Designing a minibinder against a bacterial FCP1 homology domain-containing protein

Target sequence: MNKSTKKCIVSSLNKTWIFDLDGTVVKHNGHKIDGHDTLLMGAKEFFSDLPDGDMIVFITSRSLEYKAETEQFLTEAGIRFDAVLYGAPYGERILVNDTKPSGLPTAIAVNTVRDVFISEEFVVDEKL

Starting binder: MKIISFDFLMKKRDEYFDSVPDSFLESDISDNSSVDIPVGDGLYLSVRISSLKRLLRRRLRRRR

Here is the predicted structure of the unmutated complex.
Amino acid sequence: MNKSTKKCIVSSLNKTWIFDLDGTVVKHNGHKIDGHDTLLMGAKEFFSDLPDGDMIVFITSRSLEYKAETEQFLTEAGIRFDAVLYGAPYGERILVNDTKPSGLPTAIAVNTVRDVFISEEFVVDEKL
Amino acid sequence: MKIISFDFLMKKRDEYFDSVPDSFLESDISDNSSVDIPVGDGLYLSVRISSLKRLLRRRLRRRR
């Protein structure tokens, strides 16, 4: 049986991308294990392909004391981002949005395998 | 559990942004640096200077 990349159908409106860092964009605890952060395969290409009008926000349990090394790493890795929320609790991150009148859901949540970058493809439907 | 809505975070950013003068666009501050906005309970929203400058350009277009 052939597997295909999972596709998420989205509108043409500029989006807000909210990503965790450890285990989602970078190797989980790489700075402790390897002495430095390492970008997961596919992450640079994904963020580079996002429209300039899309907002990119990272949410991390890293405390603010790690800001300089975290943002320096992301900058040197070529990752564009608009903001980082530091100090997030370790529990679930729960997104709640209303559905558009058309029926289009506006809350999309993805759980990846730790240390495997997101494989979902986001496809624009101009009629949404 | 304490819930921090995205609207609350954007409001905090916008309150900070309201104090930023238009002349900030001419500053020598690196686009790759960021400002820390405390949002309560040990949480900080760190906002990139490039992002603030984009908001400033939008504000100028609306005022003109």

All structures and outcomes here are computed predictions rather than measurements, and real binding may differ.

1. Problem: With the starting binder as the template, what do N32I, L43Y and Y44M do together? Solution: They are predicted to be harmless but bring no gain, so the template stays. Loop residue 32 still rests on target T75. In the binder's second strand, Y43 keeps target G87 but trades L85 for P89, while M44 stays against target L64 without the backbone hydrogen bond to Y86. Elsewhere, binder S34 loses its backbone bond to target K67.

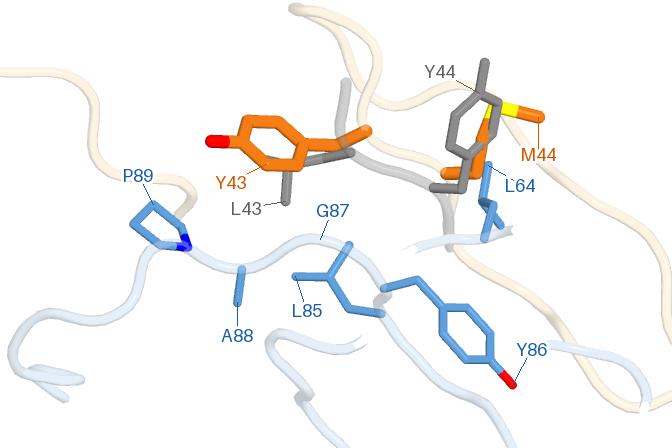
L43Y and Y44M near target L64, L85, Y86, G87 and P89, with old side chains gray, new ones orange and target residues blue. The close-ups each come from a single predicted structure, whose polar contacts are dashed; the text counts only contacts that most of the models share.

2. Problem: How does S34R, in the first strand, affect the design? Solution: The modelled interface deteriorates sharply. In the template, S34 hydrogen-bonds to target K67 and E71; with arginine, the binder has no reliable placement. A long, positive side chain probably cannot reproduce serine's short-range bonds, particularly beside a lysine.

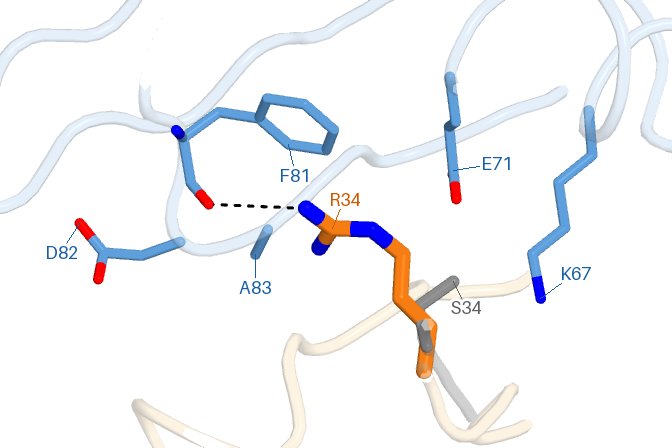
S34R beside target K67, E71 and F81.

3. Problem: What follows from V35D, Y44F and S46I? Solution: This variant is predicted to bind much more weakly, and its position on the target is uncertain. In the template, V35 only grazes target K67 and Y44 lies on target L64. Binder S46 hydrogen-bonds to target E71, pairs backbones with V84 and sits against Y86. Isoleucine lacks its hydroxyl, a plausible cause, though this step isolates none of the mutations.

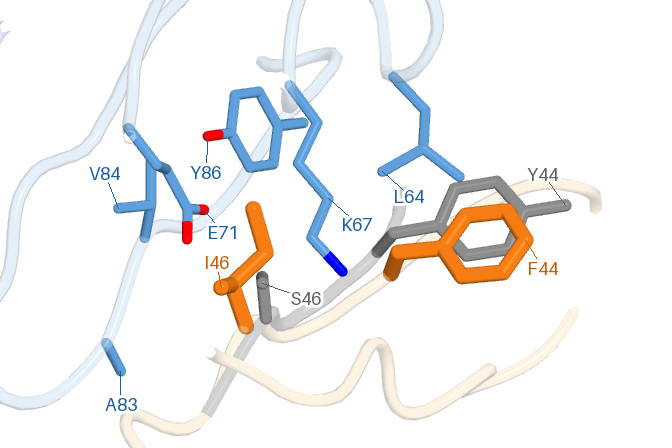
S46I and Y44F, overlaid on the template's pose, near target L64, E71, V84 and Y86.

4. Problem: Do L43V, S51R and R64Q make a difference? Solution: The modelled interface holds about steady, and the template is unchanged. V43 touches target L85 and G87 as leucine does. In the third helix, R51 stays against target D82 but gives up serine's hydrogen bond, while binder residue 64 has no lasting contact in either form. Binder F6 and L45 lose their packing on target M55 and A83, respectively.

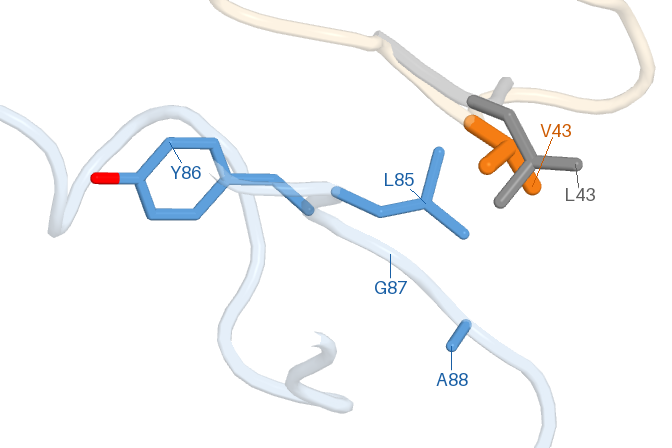
L43V beside target L85, Y86 and G87.

5. Problem: What is the effect of S46T alone? Solution: It is predicted to be very harmful, leaving no dependable bound arrangement. Threonine keeps a hydroxyl that could bond to target E71, but adds a methyl group close to the backbone. The likely lesson is that serine's site, by target V84 and Y86, has little room to spare.

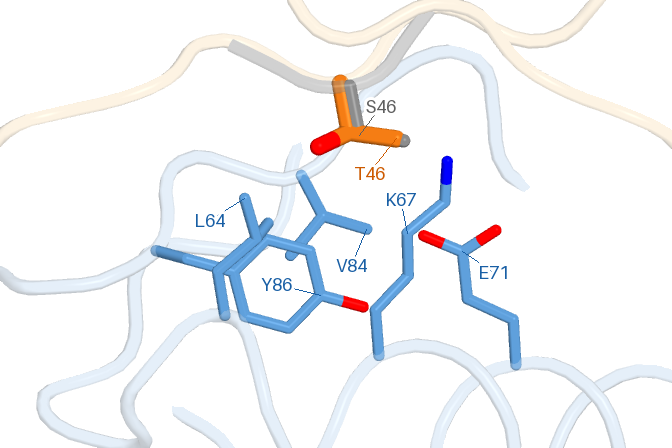
S46T among target E71, V84 and Y86.

6. Problem: How does the binder fare with R13Y, L43S and S46W? Solution: The modelled interface deteriorates greatly, and the new contacts cannot be trusted. In the template, R13 of the first helix only brushes target M55. Serine at 43 would offer target L85 less nonpolar surface, and tryptophan at 46 would fill a site that already seems too tight for threonine. Either could contribute.

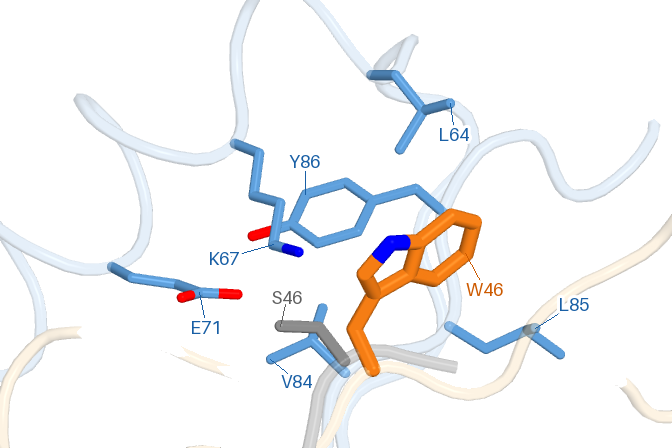
S46W near target E71, V84, L85 and Y86.

7. Problem: What happens when S46T is combined with V47F and R48Y? Solution: The binder is predicted to bind far more weakly, with no clear docking position. In the template, V47 makes only glancing contact, but R48 hydrogen-bonds to target T75, lies on F81 and D82, and pairs backbones with D82. Since S46T alone causes a large setback, little can be inferred about its companions.

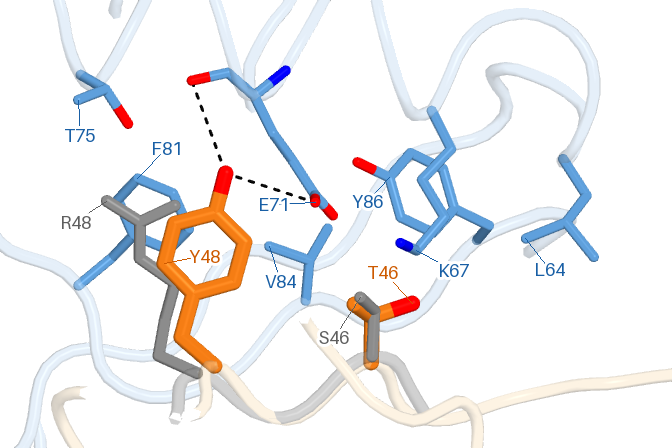
S46T and R48Y near target E71, T75, F81 and V84.

8. Problem: Where do L9F, Y44R and R54Q take the design? Solution: Together they are predicted to be harmful, and the binding mode becomes uncertain. In the template, L9 meets target L85, Y44 meets target L64, and R54 has no stable partner on the target. Enlarging one hydrophobic side chain and replacing another with a charged one may upset the packing on these leucines.

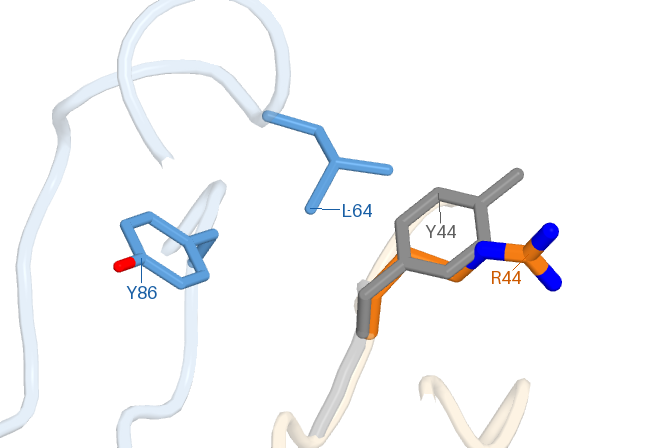
Y44R beside target L64 and Y86.

9. Problem: What comes of F6P, F17L and S51R? Solution: The modelled interface deteriorates, and the binder cannot be placed with confidence. In the template, F6 covers target T16 and M55, F17 makes no consistent contact, and S51 bonds to target D82. Proline removes the aromatic ring and may distort the first helix. That makes it a reasonable suspect, especially as S51R is tolerated in step 4.

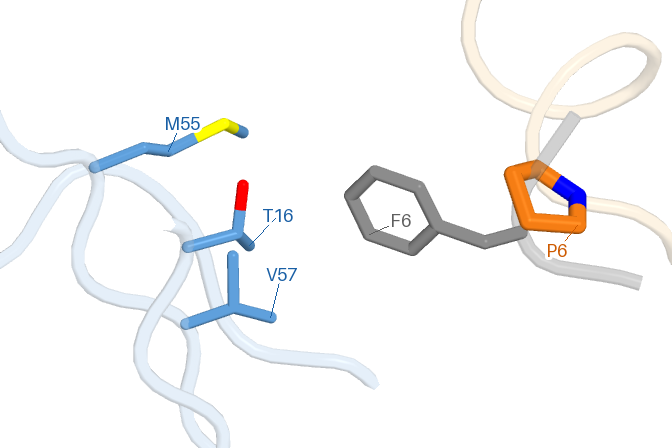
F6P near target T16, M55 and V57.

10. Problem: What does L43V do by itself? Solution: The modelled interface improves, and this variant becomes the template. Valine touches the same target residues as leucine, L85 and G87, so the contacts do not explain the gain. Its branched side chain generally favors strands and may steady this one. The other mutations in step 4 apparently offset the benefit.

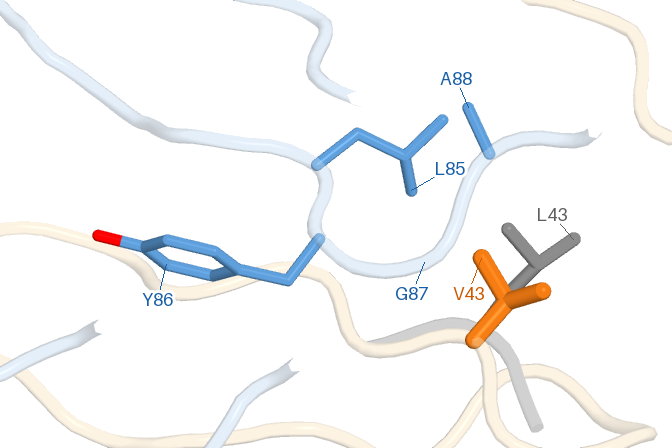
L43V alongside target L85, Y86, G87 and A88.

11. Problem: How does the new template respond to S33D? Solution: The mutation is predicted to be harmless, with no gain, and is not kept. Neither serine nor aspartate at this loop position has a steady contact with the target, which fits the lack of effect.

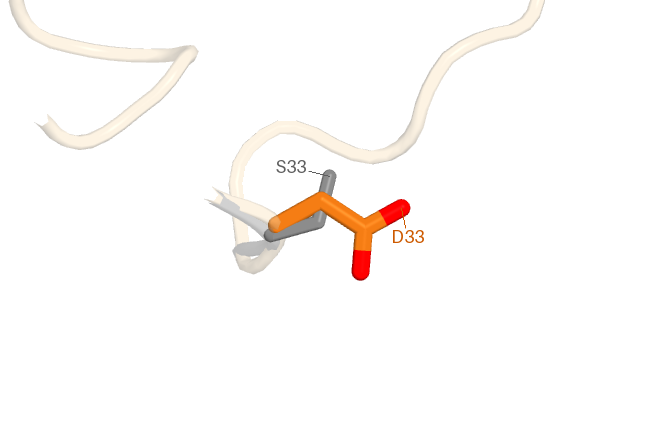
S33D, with no target residue near enough to show.

12. Problem: What results from S34A, S46I and R48M? Solution: This design is predicted to bind much more weakly and has no trustworthy pose. In the current template, S34 and S46 hydrogen-bond to target E71, and R48 forms a salt bridge with it. The nonpolar replacements can do neither, probably leaving that glutamate without partners. Crowding at binder position 46 may add to the damage.

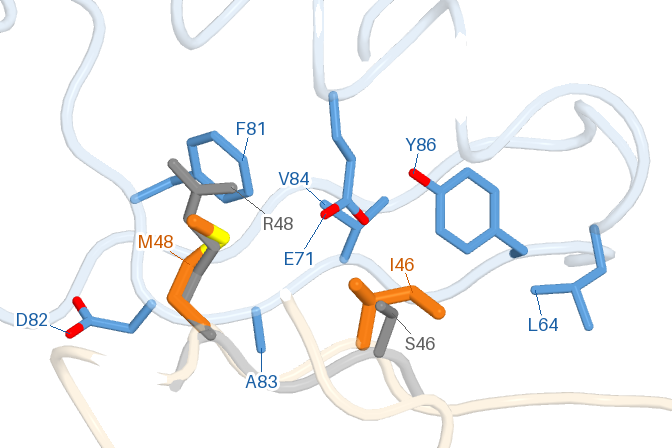
S46I and R48M, overlaid on the template's pose, near target E71, F81, D82 and V84.

13. Problem: How do Y44H, R48L and S51E play out? Solution: The modelled interface deteriorates severely, leaving the new contacts unresolved. Leucine cannot reproduce arginine's polar bonds to target E71 and T75. Glutamate would put a negative charge where S51 bonds to the acidic target D82, and histidine offers target L64 a smaller, more polar ring. All are plausible causes that this step cannot separate.

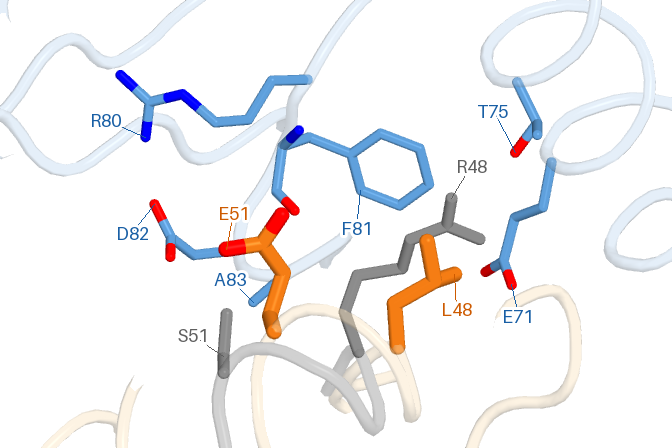
R48L and S51E near target E71, T75, F81 and D82.

14. Problem: What if S33D comes with G42R and S51A? Solution: The set is predicted to be helpful, and all three mutations join L43V in the template. D33 still has no lasting contact, and R42, like the loop glycine it replaces, only skims target Y86 and G87. A51 rests on target D82 without serine's hydrogen bond, so that bond appears dispensable. No new contact explains the gain, though alanine may stabilize the third helix.

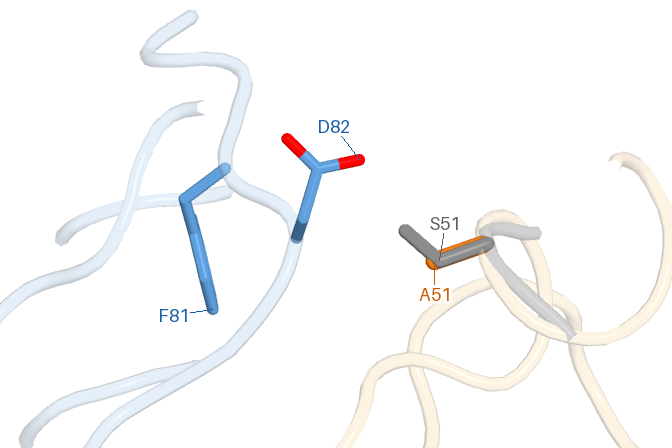
S51A beside target F81 and D82.

15. Problem: Does R64Q matter on its own? Solution: The modelled interface is essentially unchanged, so the template keeps arginine. This is the binder's last residue, and neither side chain engages the target consistently. The result hints that S51R is what offsets L43V in step 4, although the template differs.

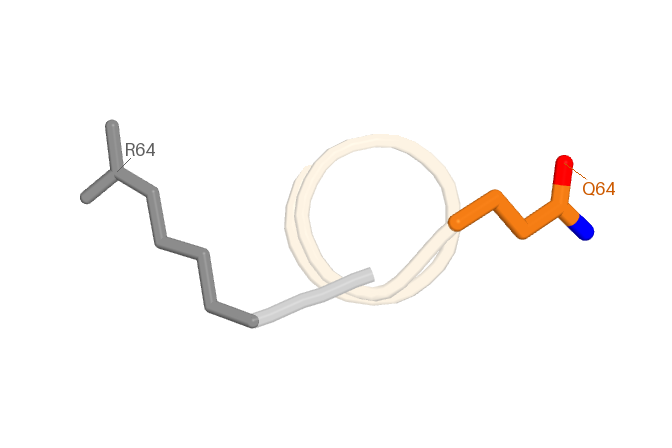
R64Q, with the old binder overlaid on the new pose and no target residue near enough to show.

16. Problem: What is the combined effect of L9I, R42Y and A51H? Solution: The variant is predicted to bind more tightly and becomes the template. I9 keeps the contact with target L85, and Y42 remains at the fringe of target Y86 and G87. H51 lies against target D82, as alanine does, and also reaches M55. That extra packing may help, but the credit belongs to the group.

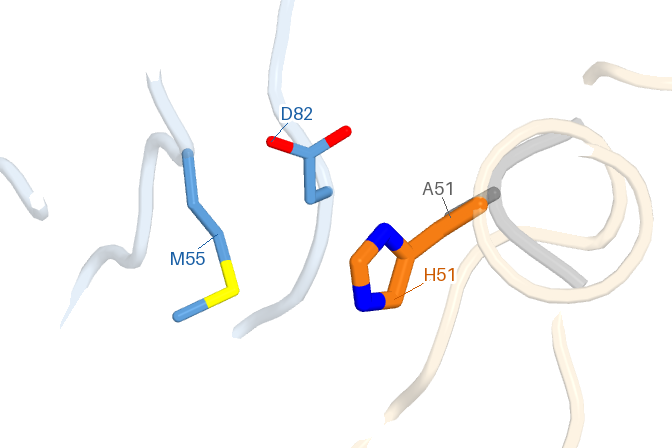
A51H beside target M55 and D82.

17. Problem: What does D36E change in the first strand? Solution: It is predicted to be harmless, without enough benefit to be kept. The longer acid preserves the packing on target L64 and K67 and the salt bridge to K67. Binder F6 gains contact with target M55, while binder S34 loses its backbone bond to target K67 and binder R48 its salt bridge to target E71. These shifts may roughly cancel.

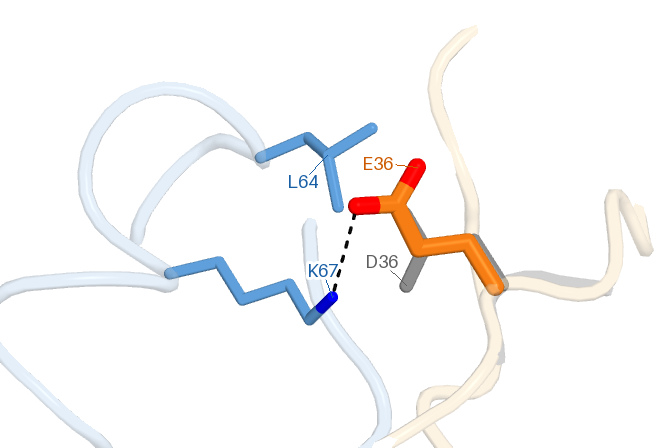
D36E beside target L64 and K67.

18. Problem: How does D36E fare alongside K12F and H51Y? Solution: The combination is predicted to be very harmful. Binder residue 12 still has no steady contact, E36 keeps its salt bridge, and Y51 meets target M55 and D82 as histidine does. The losses of step 17 recur, binder L45 leaves target A83, and binder S46 gains packing on target V84. These modest shifts do not explain so large a drop. Since D36E alone is tolerated, suspicion falls on K12F, H51Y or their interplay with it.

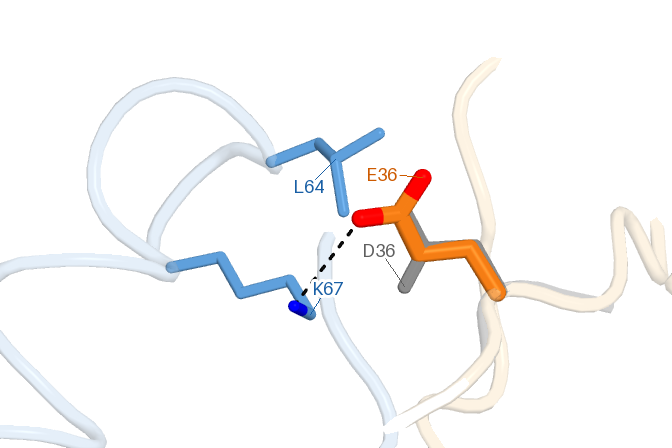
D36E with target L64 and K67 nearby.

19. Problem: What do I9F, S34L and S46H do to the template? Solution: The modelled interface deteriorates drastically, and no convincing pose remains. Leucine cannot make the side-chain hydrogen bonds of S34 to target K67 and E71, and histidine probably overfills the site by target V84 and Y86. Phenylalanine would add bulk where I9 meets target L85, but as in step 8 its own effect is unknown.

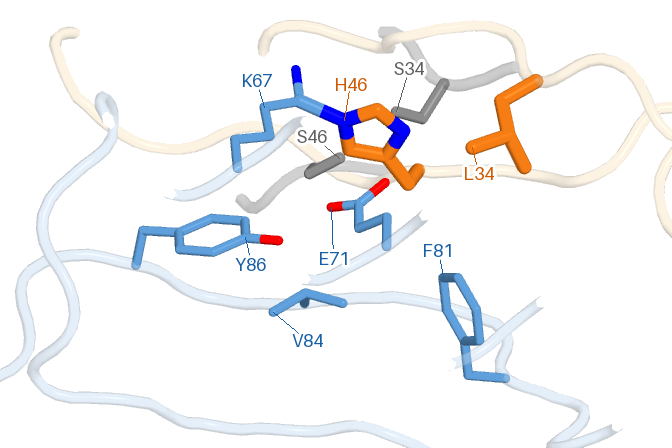
S46H and S34L near target K67, E71, V84 and Y86.

The best design is the template from step 16. It carries L9I, S33D, G42Y, L43V and S51H, and is predicted to bind much more tightly than the starting binder, with a confidently modelled interface.

Final binder: MKIISFDFIMKKRDEYFDSVPDSFLESDISDNDSVDIPVGDYVYLSVRISHLKRLLRRRLRRRR

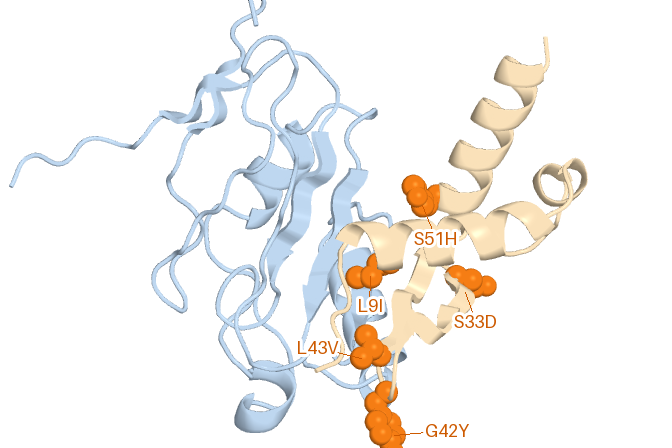
The final complex, with the target pale blue, the binder pale orange and side chains that differ from the start as orange spheres.

The predictions favor a binder whose second strand pairs with the target's backbone, joining binder Y44, S46 and R48 to target Y86, V84 and D82, respectively. Polar side chains then engage the neighboring target helix. Serine is favored at binder positions 34 and 46, both bonding to target E71, with S34 also reaching target K67. Arginine at 48 engages target E71 and T75, and either aspartate or glutamate at 36 pairs with target K67.

Around this core, the predictions favor hydrophobic packing: binder I9, V43 and L45 on target L85, binder Y44 on target L64, and binder F6 on target T16, I18 and V57. Valine at 43 is the only gain traced to a single mutation. Binder position 51 needs no hydrogen bond and accepts alanine or histidine beside target D82, which also forms a salt bridge with binder R54 in the final model. Binder positions 33 and 64 appear to matter little.

The clearest things to avoid are extra bulk at binder position 46, even threonine, and arginine at 34. Replacing R48, or placing proline at 6, phenylalanine at 9, or glutamate or tyrosine at 51, also looks risky, though those predictions come only from combined mutations.